# Mutating an antibody Fv against glutaredoxin

The target is glutaredoxin: MQPVEIYTQPRCGFCTAALRLLASKGAAVTEHDVSRTPGKRAEMMQRANGRRTTPQIFIGPTHVGGCDDLFALEDAGKLDALLRG

The starting Fv, with its heavy (H:) and light (L:) chains each numbered sequentially: VH: EVQLLESGGGLVQPGGSLRLSCAASGFTLDRSLMSWVRQAPGKGLEWVSSILGGGGLIYYADSVKGRFTISRDNSKNTLYLQMNSLRAEDTAVYYCARYSAFFFKKRYQDQVWGQGTTVTVSS VL: QAVLTQPASLSASPGASASLTCTLRSGISVGSYYIYWYQQKPGSPPQYLLRYKDDFYKQQGSGVPSRFSGSKDASANAGILLISGLQSEDEADYYCMIAGPEDDVFGGGTKLTVL

All structures and binding effects described here are predicted by computation, and none has been measured at the bench.

## The CDR loops around target residues 71 to 78

Round 1 mutates L:Gly100 to Tyr, and this binder is predicted to underperform the starting Fv, which remains the working design. The glycine, in CDR-L3, hydrogen bonds through its backbone to target Lys78, whereas the tyrosine finds no stable partner. The effect reaches the heavy chain too: H:Arg107 lets go of target Phe71 and Asp75, and H:Gln109 loses its hydrogen bond to that aspartate.

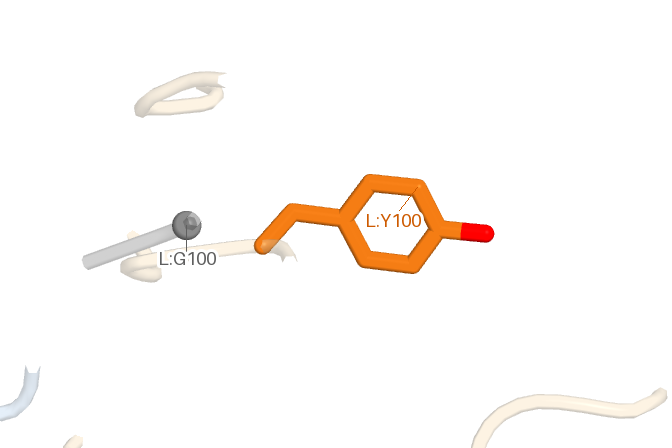
L:Gly100 to Tyr, with the old residue in gray and the new in orange; target residues, blue in close-ups, are too distant to appear here. Here and below, any dashes link polar atoms that lie close in one sampled model; a bond that most other predictions lack is treated as absent in the text.

Round 2 combines H:Leu33 to Glu with L:Tyr57 to His, and the computed verdict is sharply reduced binding. The CDR-H1 leucine rests against target Lys78, while the CDR-L2 tyrosine only grazes target Ser24 and Glu74. A glutamate might seem a natural partner for the lysine, but the variant cannot be placed reliably on the target. Losing nonpolar packing may be the cost, though the two mutations cannot be separated.

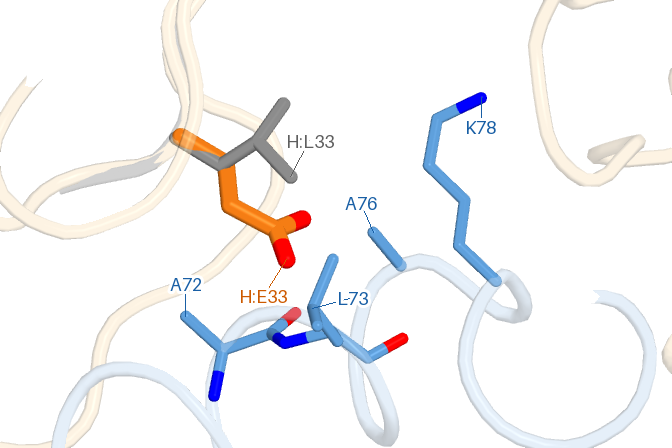
H:Leu33 to Glu, superposed on the earlier pose, with target Ala72, Leu73, Ala76 and Lys78.

In round 3, modelling H:Arg107 to Ile suggests far poorer binding. This CDR-H3 arginine does two jobs, lying against target Phe71 and forming a salt bridge with target Asp75. Isoleucine has neither the reach nor the charge, which probably explains why no convincing complex emerges.

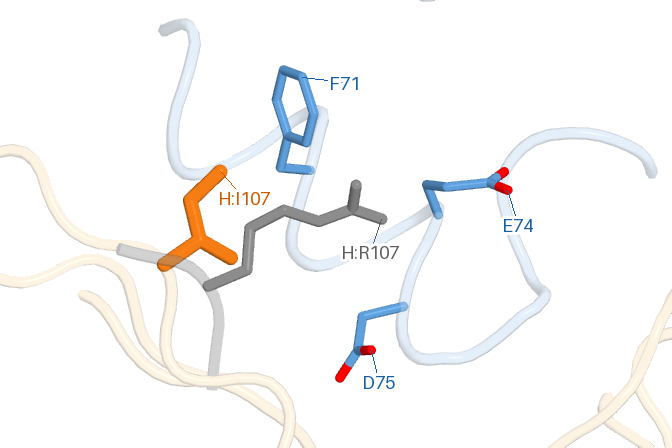
H:Arg107 to Ile beside target Phe71, Glu74 and Asp75.

Round 4 compares L:Gly100 to Leu with the working design, and the computed outcome is negative for binding. The backbone hydrogen bond to target Lys78 survives this time. Across the interface, target Asp69 gains a salt bridge from H:Arg31 and loses its packing with H:Leu52. Since tyrosine and leucine both fall short, with or without that hydrogen bond, I suspect the loop depends on glycine's small size or backbone freedom.

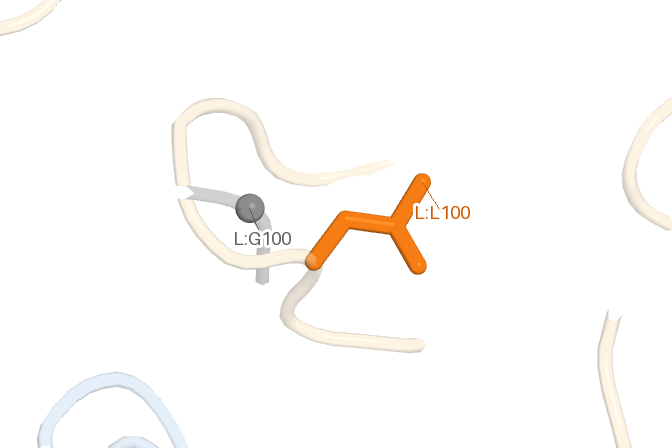
L:Gly100 to Leu, with no target residue near enough to show.

In round 5, the binder with H:Arg107 to Lys and L:Tyr34 to Asp is predicted to fall far behind the working design. It has no dependable pose, so only the old contacts can guide us. Lysine keeps the charge that suits target Asp75 but lacks arginine's flat guanidinium group. The CDR-L1 tyrosine hydrogen bonds to target Glu74 and covers target Gly77, and an aspartate there could repel the glutamate. Either change might be responsible.

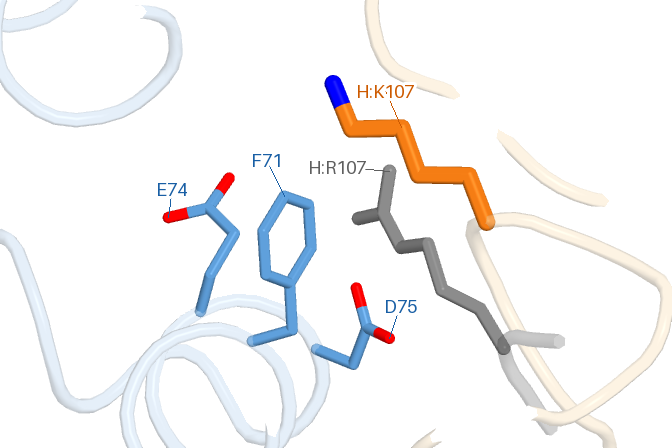
H:Arg107 to Lys, overlaid on the earlier pose, with target Phe71, Glu74 and Asp75.

Round 6 makes H:Gly55 to Phe and L:Tyr34 to Phe, and the predicted verdict is reduced binding. The CDR-H2 glycine skims target Arg51, Asp69 and the strand from His63 to Gly65, but its bulky replacement holds no lasting contact. L:Phe34 still covers target Gly77, although without the hydroxyl it loses the bond to target Glu74. Both mutations give something up.

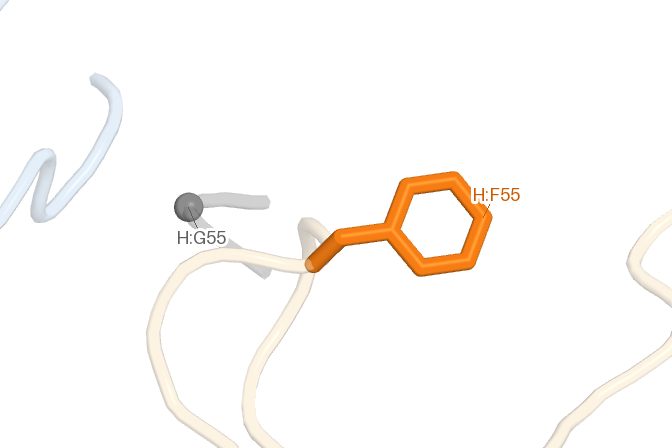
H:Gly55 to Phe, with the old binder superposed on the new pose and no target residue in drawing range.

In round 7, modelling H:Ser100 to Glu points to much poorer binding. This CDR-H3 serine tucks against target Ala72 and Asp75 and hydrogen bonds to the alanine's backbone. The variant yields no trustworthy pose, plausibly because a long acidic side chain is hard to fit against a helix that already presents an aspartate. The working design is still the starting Fv.

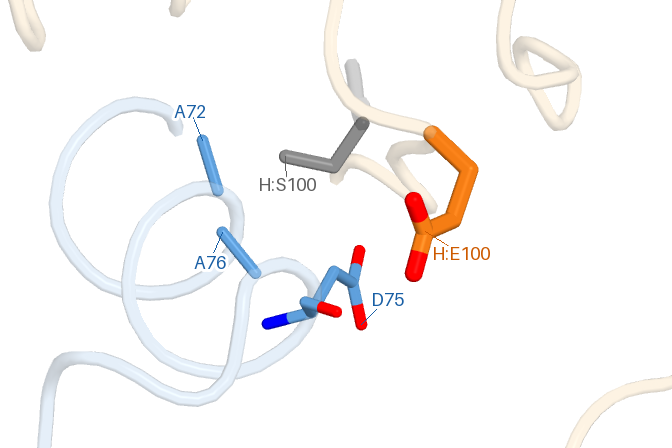
H:Ser100 to Glu near target Ala72, Asp75 and Ala76.

## The light chain and the target's C-terminal helix

Round 8 brings together H:Tyr108 to Leu, L:Ser32 to Asp and L:Pro101 to Ala, and the computed outcome is positive for binding. L:Ser32 only brushes target Arg84, whereas the aspartate settles against it, a sensible match of charges even though no salt bridge appears. L:Ala101 keeps the proline's contact with target Ala81 and adds target Leu82. Neither residue at H:108 engages the target consistently here. The contacts point to the light chain, but no mutation is isolated, and all three enter the working design.

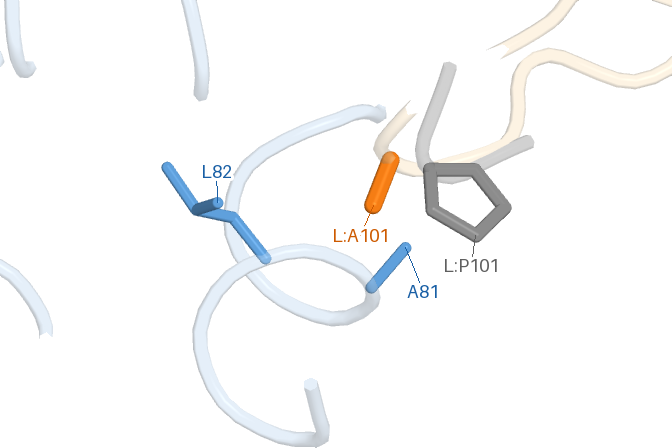
L:Pro101 to Ala with target Ala81 and Leu82.

In round 9, the binder with L:Tyr34 to Leu and L:Ala101 to Phe is predicted to roughly match the working design. By now the tyrosine only rests on target Gly77, and leucine keeps that contact while adding target Ala76. The phenylalanine meets the same two target residues as the alanine. H:Gly55 and L:Tyr57 also gain hydrogen bonds to the target backbone, at Val64 and Glu74 respectively. The extra contacts bring no clear benefit, and neither mutation is kept.

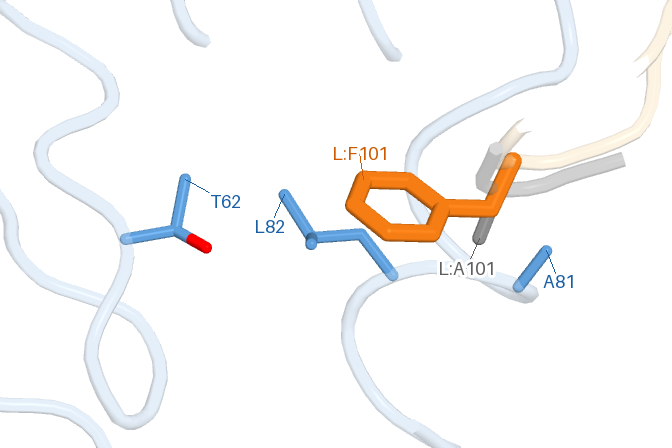
L:Ala101 to Phe with target Thr62, Ala81 and Leu82.

## The central helix and its flanks

Round 10 mutates H:Ser100 to Arg, and the modelled verdict is greatly reduced binding. Arginine does form a salt bridge with target Asp75, but it gives up the serine's hydrogen bond and close packing. H:Leu52 also comes off target Asp69, and H:Arg107 off target Phe71. With both glutamate and arginine faring badly, size looks a likelier problem than the sign of the charge.

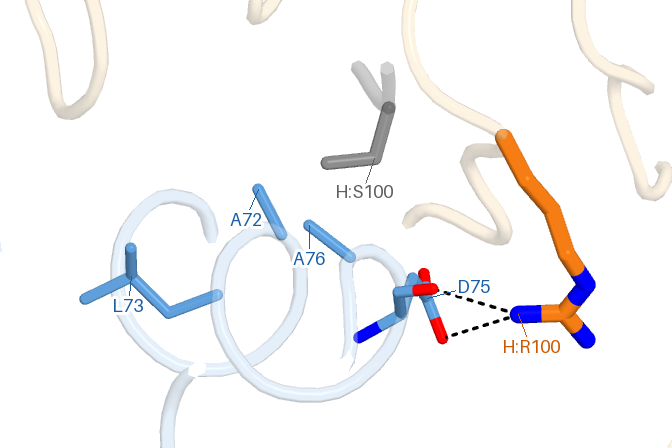
H:Ser100 to Arg among target Ala72, Leu73, Asp75 and Ala76.

In round 11, modelling H:Leu57 to Thr with H:Phe102 to Leu suggests poorer binding. Threonine preserves the contact with target Thr62. The phenylalanine, however, spans target Asp68 and Phe71, and leucine reaches only the aspartate. H:Gly55 and H:Tyr59 gain hydrogen bonds to the target strand, which apparently do not make up for losses along the helix, including the salt bridge from H:Arg107 to target Asp75.

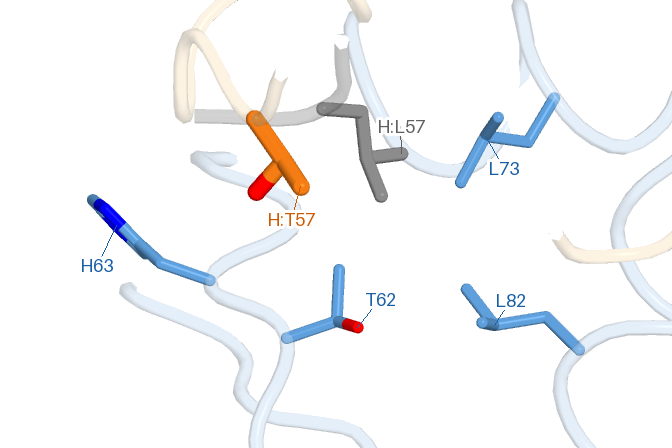
H:Leu57 to Thr with target Thr62, His63, Leu73 and Leu82.

Round 12 sets H:Arg31 to Lys, H:Arg107 to Asp and L:Ala101 to Tyr against the working design, and the computed outcome is strongly negative for binding. The two arginines pair with target Asp68 and Asp75 respectively, and the alanine lies on target Ala81 and Leu82. The variant has no credible pose to inspect. My main suspect is H:Asp107, which would turn an attraction into a repulsion, but the other two may contribute.

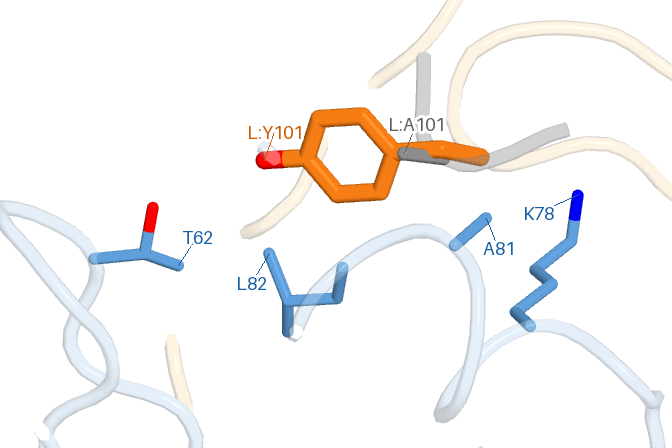
L:Ala101 to Tyr with target Thr62, Lys78, Ala81 and Leu82.

## CDR-L3 beside target Lys78

In round 13, the binder with L:Asp103 to Ser is predicted to outbind the working design. Both residues make only glancing contact with target Lys78. Elsewhere, H:Leu57 gains packing on target Leu82, and L:Lys53 no longer sits near the like charge of target Lys25, while H:Ser100 and L:Arg51 each lose a contact with target Asp75. The gain belongs to this one mutation, although its own contacts do not explain it. The serine is carried forward.

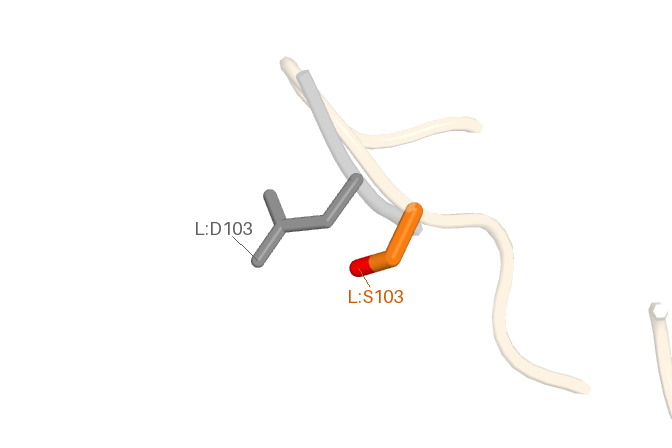
L:Asp103 to Ser, with no target residue close enough to appear.

## CDR-H2 and CDR-H3 across the strand and helix

Round 14 combines H:Gly54 to Lys, H:Ser100 to Glu and H:Phe103 to Arg, and the predicted verdict is reduced binding. The lysine merely repeats the glycine's backbone hydrogen bonds to target Arg51 and Asp69. H:Glu100 loses the serine's hold on target Ala72 and Ala76 and hardly reaches target Asp75. H:Arg103 forms a salt bridge with that aspartate, where the phenylalanine only grazed target Asp68.

The Fv also shifts, gaining light-chain contacts while shedding some from CDR-H1 and CDR-H2. That rearrangement may be why the setback is milder than with H:Glu100 alone, although the working design has changed since then too.

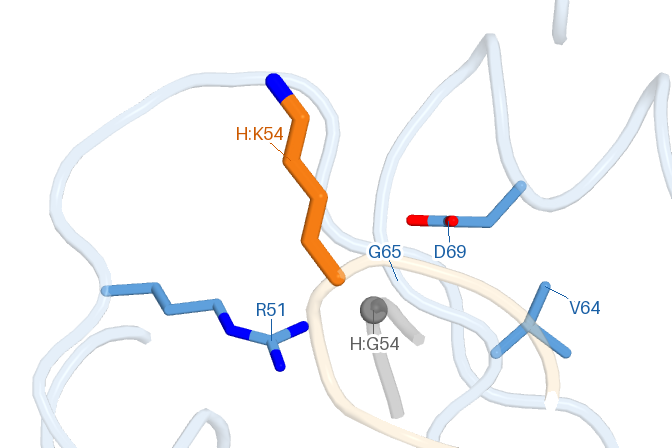
H:Gly54 to Lys with target Arg51, Val64, Gly65 and Asp69.

In round 15, modelling H:Gly55 to Ser with H:Ser100 to Pro suggests better binding. Where the glycine only skimmed the strand, H:Ser55 hydrogen bonds to the backbone of target Val64 and uses its own backbone to engage target Arg51 and Asp69. H:Pro100 gives up the hydrogen bond to target Ala72 and sits lightly by target Asp75 and Ala76, so that bond is dispensable in this setting.

The pose moves here as well. H:Tyr99 now lies on target Ala76 and Lys78, and the backbone of H:Phe102 bonds to target Asp75, while H:Arg31, H:Gly56 and H:Leu57 each lose a contact. The credit cannot be divided, and both mutations join the working design.

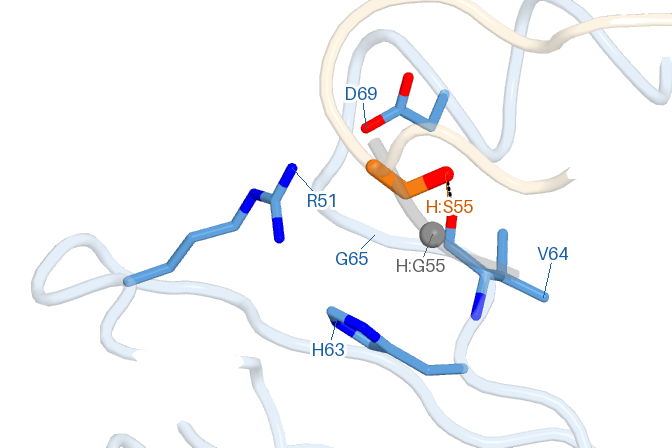
H:Gly55 to Ser with target Arg51, His63, Val64, Gly65 and Asp69.

Round 16 tests H:Arg31 to Ile with H:Leu52 to Lys, and the computed outcome is heavily negative for binding. In this pose, either residue at H:31 is only loosely associated with target Asp68 and Ala72. The lysine gains salt bridges to target Asp68 and Asp69 but abandons the leucine's packing on target Leu73. Backbone hydrogen bonds from H:Ser55 to target Asp69 and from L:Ser103 to target Lys78 disappear too. Burying a charge in place of a hydrophobic contact may cost more than the salt bridges return, though the lysine is not tested alone.

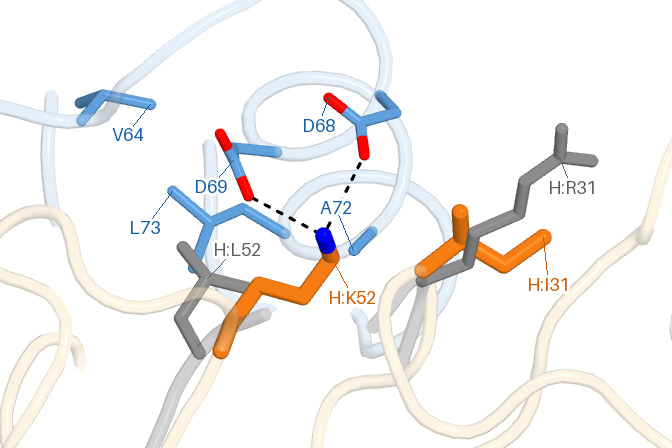
H:Leu52 to Lys and H:Arg31 to Ile with target Val64, Asp68, Asp69, Ala72 and Leu73.

## The CDR3 loops at target Lys78 and Asp75

In round 17, the binder with L:Asp104 to Thr is predicted to underperform the working design by a wide margin. The aspartate forms a salt bridge with target Lys78, which neutral threonine scarcely contacts. H:Tyr99 slips off that lysine as well, and H:Leu108 off target Asp75. New packing by H:Phe104 on target Phe14, Cys67 and Phe71 does not compensate, suggesting that the salt bridge anchors this part of the interface.

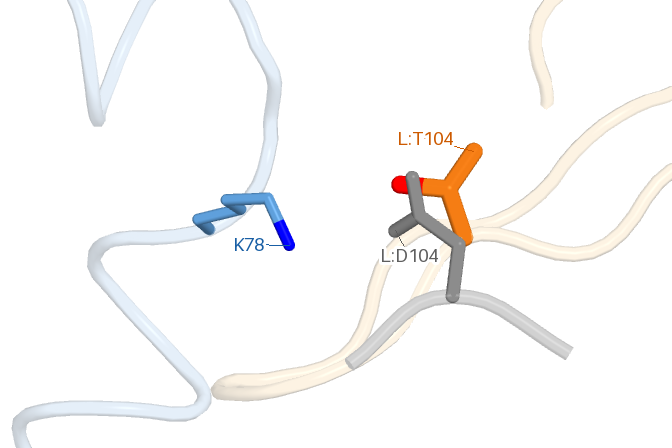
L:Asp104 to Thr beside target Lys78.

Round 18 mutates H:Phe102 to Arg, and the computed verdict is improved binding. Since the shift in round 15, the phenylalanine has been lying against target Asp75, an indifferent partner for an aromatic ring. Arginine keeps the backbone hydrogen bond to that aspartate and adds a salt bridge, the likely source of the gain. The mutation is kept.

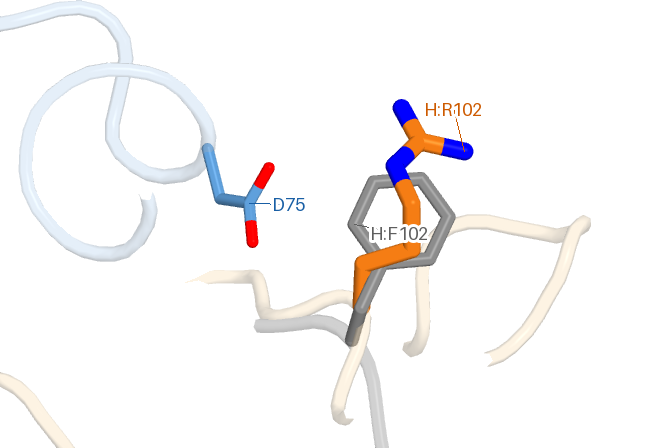
H:Phe102 to Arg beside target Asp75.

## The whole interface

The design from round 18 is the best overall and is predicted to bind far better than the starting Fv. Its heavy chain carries H:Gly55 to Ser, H:Ser100 to Pro, H:Phe102 to Arg and H:Tyr108 to Leu. Its light chain carries L:Ser32 to Asp, L:Pro101 to Ala and L:Asp103 to Ser.

The final sequence: VH: EVQLLESGGGLVQPGGSLRLSCAASGFTLDRSLMSWVRQAPGKGLEWVSSILGGSGLIYYADSVKGRFTISRDNSKNTLYLQMNSLRAEDTAVYYCARYPARFFKKRLQDQVWGQGTTVTVSS VL: QAVLTQPASLSASPGASASLTCTLRSGISVGDYYIYWYQQKPGSPPQYLLRYKDDFYKQQGSGVPSRFSGSKDASANAGILLISGLQSEDEADYYCMIAGAESDVFGGGTKLTVL

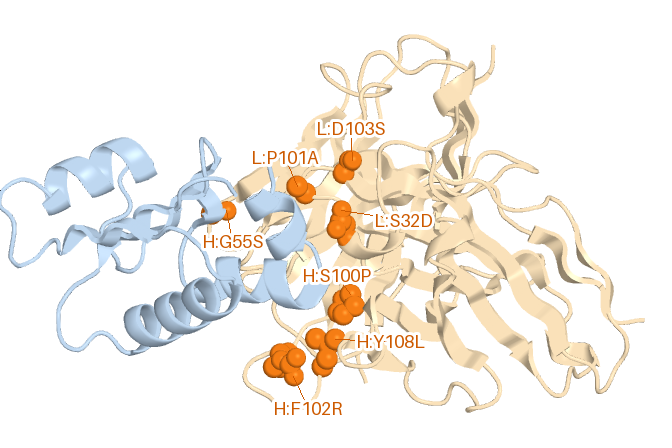
The final complex, with the target in pale blue, the binder in pale orange and side chains that differ from the start as orange spheres.

The predictions favor a binder that answers two target charges, Asp75 with arginine at H:102 and Lys78 with aspartate at L:104. Nonpolar and aromatic side chains support these pairs in the confidently modelled final complex, with H:Leu33 and H:Tyr99 on target Lys78 and H:Leu52 on target Leu73. At one edge, H:Arg31 pairs with target Asp68, while the small H:Gly54 and H:Ser55 hydrogen bond to target Arg51 and Asp69. At the other, L:Asp32 and L:Ala101 meet the target's C-terminal helix.

The predictions also favor glycine at L:100, serine over aspartate at L:103, and a compact residue at H:100. They support keeping H:Arg107, since every variant that replaces it fares far worse, though those tests precede the change of pose and it is not among the final contacts. They argue against bulk at L:100, long charged side chains at H:100 and, less certainly, a ring at H:55 or charges in place of H:Leu33 and H:Leu52. On this surface, a new salt bridge is expected to help most when the surrounding packing and backbone hydrogen bonds stay intact.